# Residue replacements in a nanobody against an HPr family protein

The target is an HPr family phosphocarrier protein from Alphaproteobacteria.

Target sequence: MAAVTIQTGALGIKKKVLVTNARGLHARAAAKVVKLSEQFQCDITVRHGDQSASGKSMLDLLMLAATPGSEIEIEAHGADAVNAVDALAALVTRKFDEE

Starting nanobody, numbered sequentially: EVQLQASGGGFVQPGGSLRLSCAASGATSSISIMGWFRQAPGKEREFVSAILRRDATTHYYADSVKGRFTISRDNSKNTVYLQMNSLRAEDTATYYCAWGVRSPGTLKFTYWGQGTQVTVSS

The predicted pose of the binder on its target:
Amino acid sequence: MAAVTIQTGALGIKKKVLVTNARGLHARAAAKVVKLSEQFQCDITVRHGDQSASGKSMLDLLMLAATPGSEIEIEAHGADAVNAVDALAALVTRKFDEE
Amino acid sequence: EVQLQASGGGFVQPGGSLRLSCAASGATSSISIMGWFRQAPGKEREFVSAILRRDATTHYYADSVKGRFTISRDNSKNTVYLQMNSLRAEDTATYYCAWGVRSPGTLKFTYWGQGTQVTVSS
């Protein structure tokens, strides 16, 4: 069977990441998420438990109540989705550059 | 070479569930992505879902299966799984597992298994 190449811009992508900074996804961290998310040409959703938030909405992100130790899921769909998920996961992993 | 064996297909009613498995054998060191495609009679083969070999936290999916299908893997068994929930008649197809490589902006699948039939009918 011949090789098949799929463009990732037509796909959804999900990545789970652990929140480990001391304050969790608080106002300053959420602002950094919004600023980074706005650099990408894709739909970005962040989930915690039953709650979901646009990665481009600070109020939605704060309502997630993602405290230290929380696992969140970053989901994106669109042209830049892979780059967005990778960048946002890295931001979370480096503790939002707060520590 | 890599050889893939898919299994787990069957008959199921709408709303039901099935779990597909795909076991790989052979040299897999260059492989970075594992996934599933499907093909209904008279239609082109379409992408379903894929997962990174070395990072189970990242996976890709087609819009048509969002929220209904979950891909997973067990690297100790060189096996990828597709959990299919909330099945619909339009999910009826031959399902093929495929392994390949991820590059910036693309997924390229070069190794293919034999298909397993999934039939969703009342």

Every structure and binding outcome here is a computed prediction, and nothing has been measured.

## Candidate 1: T57I+L107F+K108V

In the starting design, the first template, CDR2 Thr57 forms a backbone hydrogen bond with target Lys16. In CDR3, Leu107 pairs with the backbone of target Ile6 and rests against Thr8, while Lys108 grazes target residues 3–5.

The combination is computed to be unfavorable and is dropped. No reliable binding arrangement emerges, so the contacts cannot explain the loss.

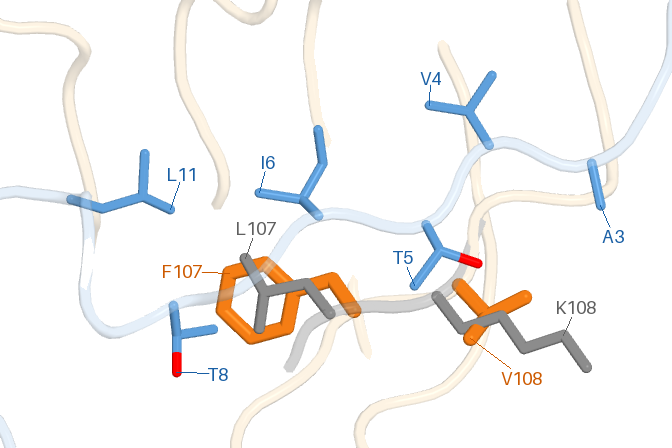
L107F and K108V near target Val4, Ile6 and Thr8, with old side chains gray, new ones orange and target residues blue. Only one of the repeated predictions is pictured each time, with dashes for its possible hydrogen bonds; the text goes by what most predictions agree on, which may be fewer bonds.

## Candidate 2: A56S

Ala56 in CDR2 has no lasting contact with the target.

Predicted binding is essentially unchanged, and the template stays. Serine also makes no steady contact, so its hydroxyl apparently finds no partner.

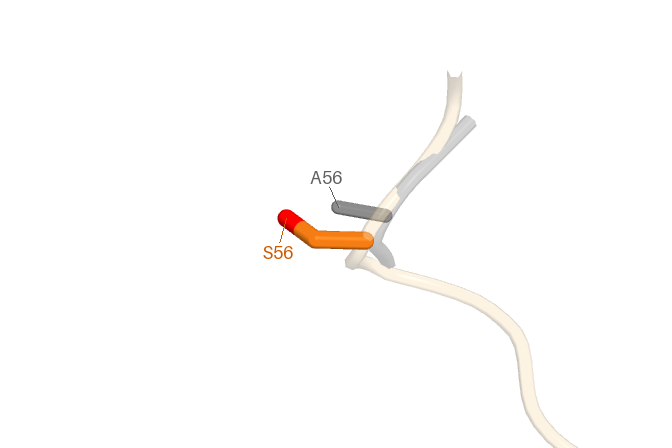
A56S, with no target residue close enough to draw.

## Candidate 3: H59Q+T106I+K108W

CDR2 His59 lies against target Lys14 and pairs with its backbone. CDR3 Thr106 touches target Thr5, and Lys108 is peripheral.

This candidate is inferior by the score and is discarded. Its placement is uncertain, and no single replacement can be blamed.

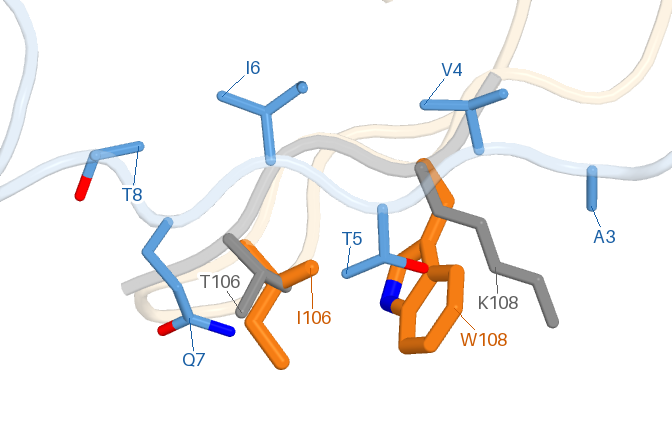
K108W and T106I overlaid on the template's pose, beside target Ala3 through Thr8.

## Candidate 4: G105K

CDR3 Gly105 hydrogen-bonds to target Thr8 through its backbone.

The variant is predicted to bind more tightly and becomes the template. Lys105 keeps those bonds, and the backbone of neighboring Pro104 now bonds to target Thr8 too. Since lysine forms no salt bridge, the benefit may come from restraining a flexible loop.

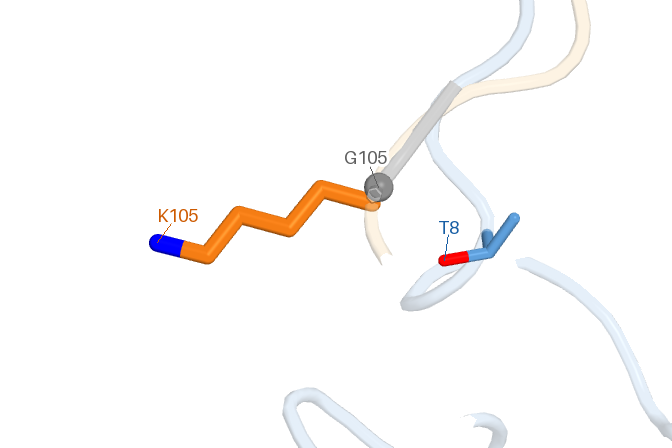
G105K beside target Thr8.

## Candidate 5: R54D+H59I+K108E

Arg54 in CDR2 makes no steady target contact, His59 sits against target Lys14, and Lys108 skims target residues 3–5.

The set is computed to be strongly favorable, and all three replacements enter the template. Ile59 keeps histidine's contacts, while Asp54 and Glu108 remain marginal, so the contacts do not explain the gain. Isoleucine may suit strand-like pairing, and added negative charge may suit the target's Lys14–Lys16 stretch, but neither effect is isolated.

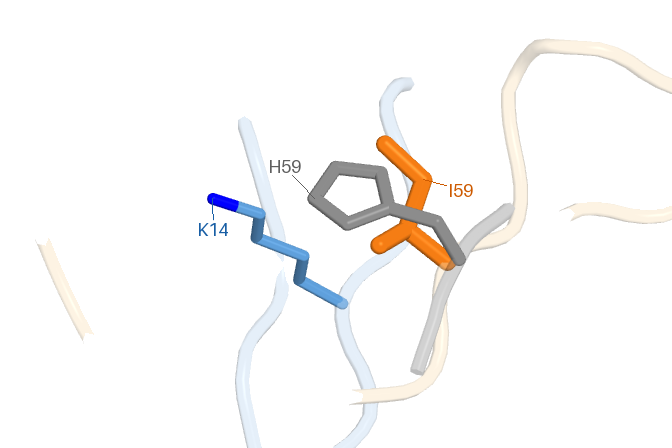
H59I beside target Lys14.

## Candidate 6: K105R+L107T+E108V

Lys105 bonds to target Thr8, Leu107 engages target Ile6 and Thr8, and Glu108 lies at the interface's edge.

Binding is predicted to be much weaker, so the template is kept. The backbone bonds survive and Val108 reaches target Thr5, but Thr107 loses the side-chain contact with target Thr8. Binder Phe109 gains target Ile6, while binder Thr110 loses target Ala3. Threonine may be too short to stand in for leucine, though the other replacements could contribute.

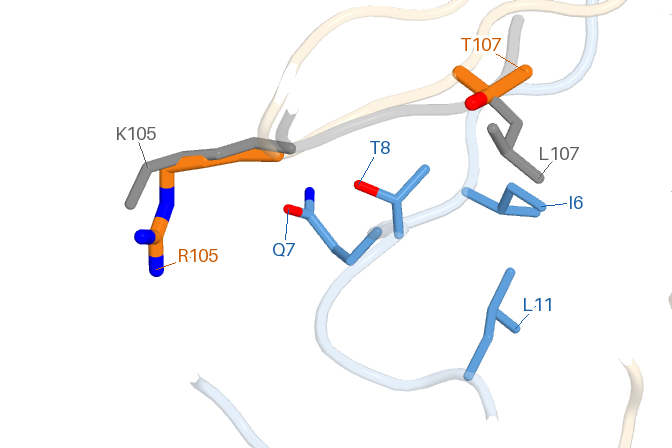
L107T and K105R near target Ile6, Thr8 and Leu11.

## Candidate 7: R102L+L107K+F109V

In the template's CDR3, Arg102 forms a salt bridge with target Asp86. Leu107 and Phe109 pair with the backbones of target Ile6 and Val4, respectively.

The result is far inferior by the score and is rejected. No dependable complex is modelled. Removing the salt bridge, charging a greasy site and shrinking an aromatic residue are all plausible costs.

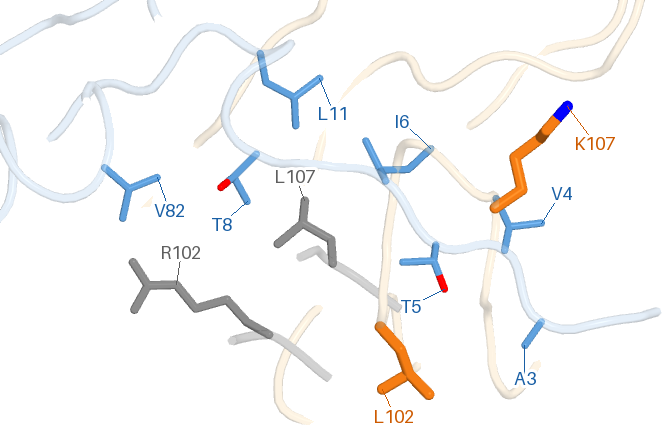
L107K and R102L overlaid on the template's pose, near target Ile6, Thr8, Leu11 and Val82.

## Candidate 8: L107R

Only Leu107 changes, at its site beside target Ile6 and Thr8.

This replacement is computed to be highly unfavorable and is not retained. The model no longer settles on a pose. With target Ile6 and Leu11 nearby, the site probably cannot accommodate a long, charged side chain.

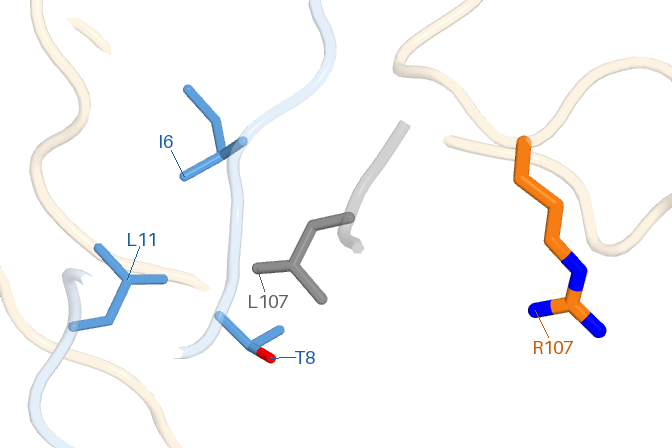
L107R overlaid on the template's pose, near target Ile6, Thr8 and Leu11.

## Candidate 9: I59H+S103G+K105G

Ile59, against target Lys14, and Lys105, bonded to target Thr8, return to their starting identities. CDR3 Ser103 only brushes target Thr8.

The candidate is predicted to bind far more weakly, and the template stands. Positions 59 and 105 keep their contacts, but Gly103 has none that persist. Hydrogen bonds from binder Pro104 to target Thr8 and from binder Thr57 to target Lys15 disappear, as does a like-charge approach between binder Lys66 and target Arg47. The glycines may loosen CDR3, and losing isoleucine may add to the cost.

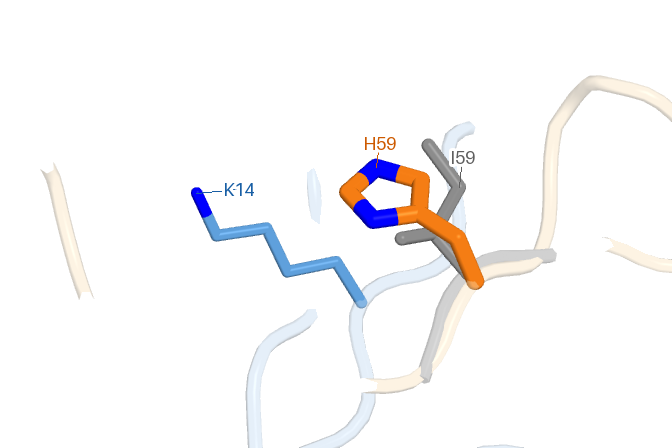
I59H beside target Lys14.

## Candidate 10: T106M

Thr106 leans on target Thr5.

By the score the replacement is neutral, and it is not adopted here. Methionine touches the same residue, suggesting that neither threonine's hydroxyl nor extra length matters much.

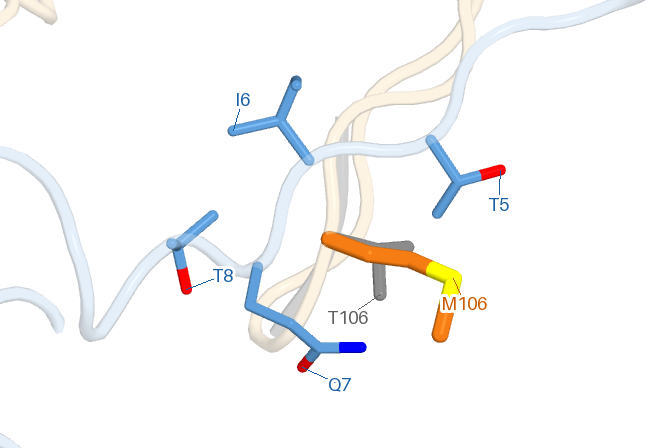
T106M beside target Thr5 through Thr8.

## Candidate 11: T58E+S103N+T106M

CDR2 Thr58 contacts target Ile13 and hydrogen-bonds to target Lys15. Ser103 grazes target Thr8, and Thr106 meets target Thr5.

Tighter binding is predicted, making this the new template. Glu58 keeps the Ile13 contact and forms a salt bridge with target Lys15, although it approaches the like-charged target Asp86 and binder Thr57 loses its bond to Lys15. Asn103 and Met106 match their predecessors' contacts. The salt bridge is a plausible cause, but it is not tested alone.

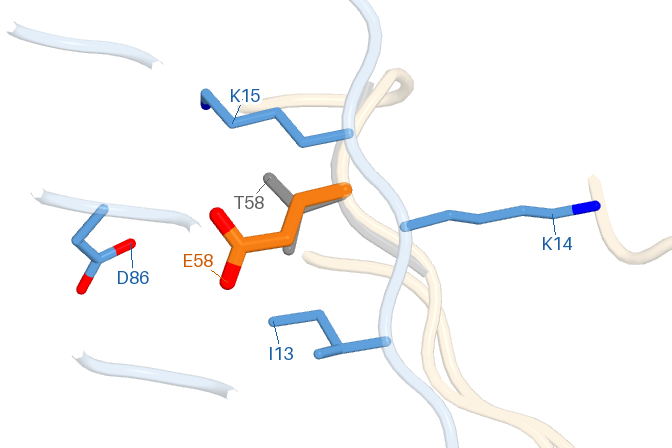
T58E among target Ile13, Lys14, Lys15 and Asp86.

## Candidate 12: L107Q

Leu107 still pairs with target Ile6 and lies against target Thr8.

Glutamine is markedly inferior by the score, so leucine stays. The variant cannot be placed reliably. Because glutamine is uncharged and near leucine in size, polarity itself seems poorly tolerated here.

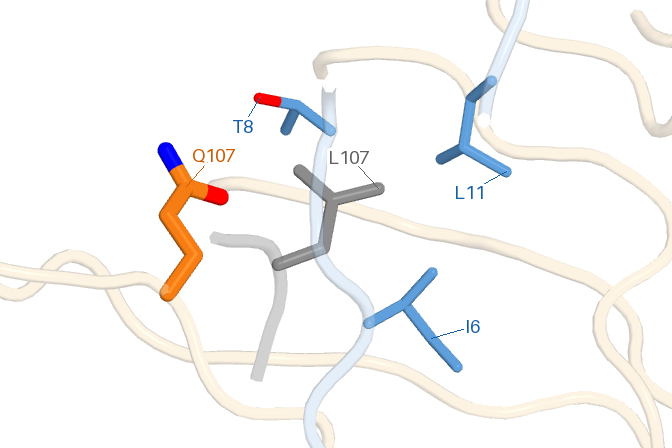
L107Q overlaid on the template's pose, near target Ile6, Thr8 and Leu11.

## Candidate 13: R102H+M106N+L107F

Arg102 bridges to target Asp86, Met106 touches target Thr5, and Leu107 engages target Ile6 and Thr8.

Together the replacements are computed to be unfavorable and are set aside. Asn106 keeps its contact, and Phe107 additionally reaches target Leu11. Binder Tyr61 gains target His77, and binder Phe109 gains target Ile6. His102, however, loses the salt bridge, which may outweigh these additions. More contacts need not mean tighter predicted binding.

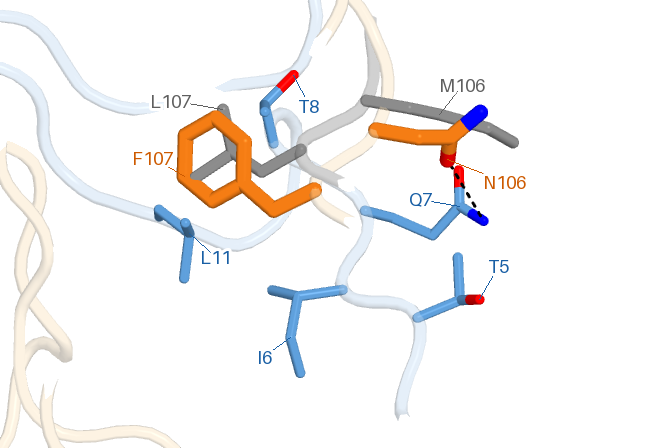
L107F and M106N near target Thr5, Ile6, Thr8 and Leu11.

## Candidate 14: I59P+L107E+F109L

Ile59, Leu107 and Phe109 pair with the backbones of target Lys14, Ile6 and Val4, respectively.

Predicted binding is much weaker, and the template is unchanged. No trustworthy arrangement is found. Proline lacks the amide hydrogen used in strand pairing, and glutamate puts charge at position 107, so either could be damaging.

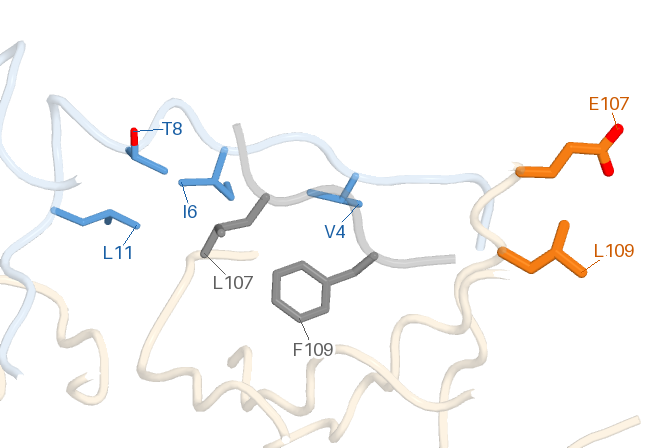
L107E and F109L overlaid on the template's pose, near target Val4, Ile6, Thr8 and Leu11.

## Candidate 15: D55Y+P104L+F109L

CDR2 Asp55 forms a salt bridge with target Lys15. The backbones of Pro104 and Phe109 bond to target Thr8 and Val4, respectively.

This trio is computed to be very unfavorable and is dropped. Its pose is unresolved. The lost charge, the lost proline rigidity or the lost aromatic ring could each contribute.

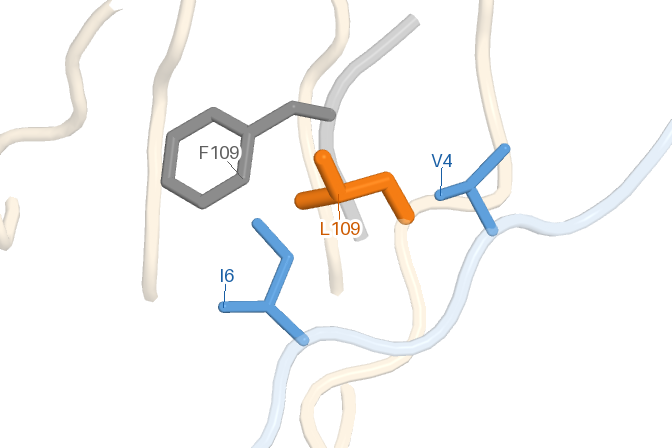
F109L near target Val4 and Ile6.

## Candidate 16: D55S+P104G+M106G

Asp55 pairs with target Lys15, Pro104 bonds to target Thr8, and Met106 rests on target Thr5.

The score places this candidate far below the template, which is retained. Ser55 and Gly104 have no steady contacts, Gly106 merely skims target Ile6 and Thr8, and binder Ile59 no longer lies against target Lys14. A missing salt bridge and a floppier CDR3 probably both matter.

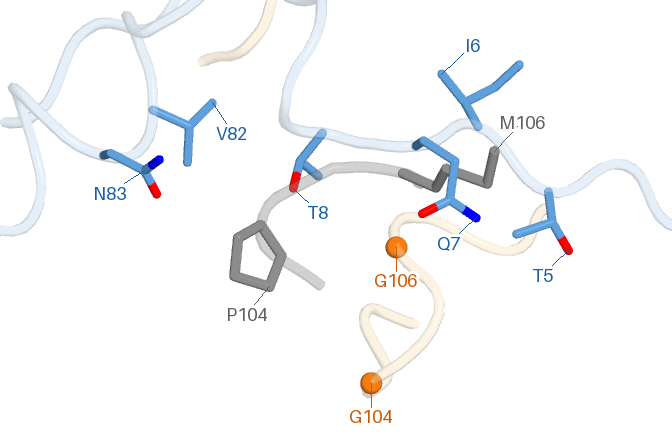
M106G and P104G near target Thr5, Thr8, Val82 and Asn83.

## Candidate 17: I59L

Ile59 contacts target Lys14 and pairs with its backbone.

The replacement is computed to make little difference, so isoleucine remains. Leucine preserves both interactions, suggesting that the exact branching is unimportant.

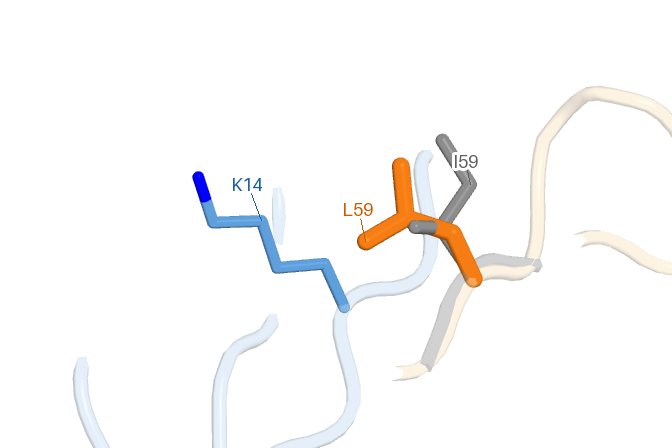
I59L beside target Lys14.

## What the predictions favor

The best design is candidate 11, carrying R54D+T58E+H59I+S103N+G105K+T106M+K108E. It has a confidently modelled interface and is predicted to bind much more tightly than the starting nanobody.

Final sequence: EVQLQASGGGFVQPGGSLRLSCAASGATSSISIMGWFRQAPGKEREFVSAILRDDATEIYYADSVKGRFTISRDNSKNTVYLQMNSLRAEDTATYYCAWGVRNPKMLEFTYWGQGTQVTVSS

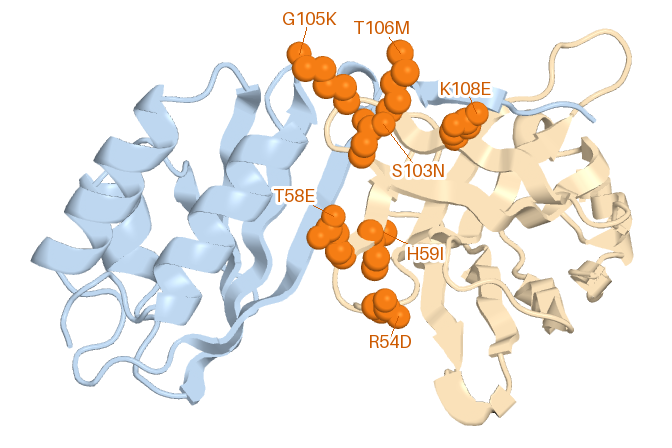
The final complex, with the target pale blue, the binder pale orange and side chains that differ from the start as orange spheres.

The predictions favor backbone pairing along two target segments. Binder positions 105, 107 and 109 meet target Thr8, Ile6 and Val4, while binder positions 57, 59 and 61 meet target Lys16, Lys14 and Gly12. Framework Phe37, Phe47, Tyr60 and Trp112, never varied here, cover the target's hydrophobic Met1, Val4, Ile6, Leu11 and Ile13.

The clearest side-chain preference is for leucine at binder position 107. Lysine outperforms glycine at 105, isoleucine or leucine serves at 59, and threonine or methionine at 106. Combined replacements suggest, less firmly, keeping acidic residues at 55 and 58 for target Lys15, arginine at 102 for target Asp86, proline at 104 and phenylalanine at 109.

Above all, the predictions disfavor polar or charged side chains at 107. They also caution against extra glycines in CDR3, proline in a paired strand, and giving up a salt bridge.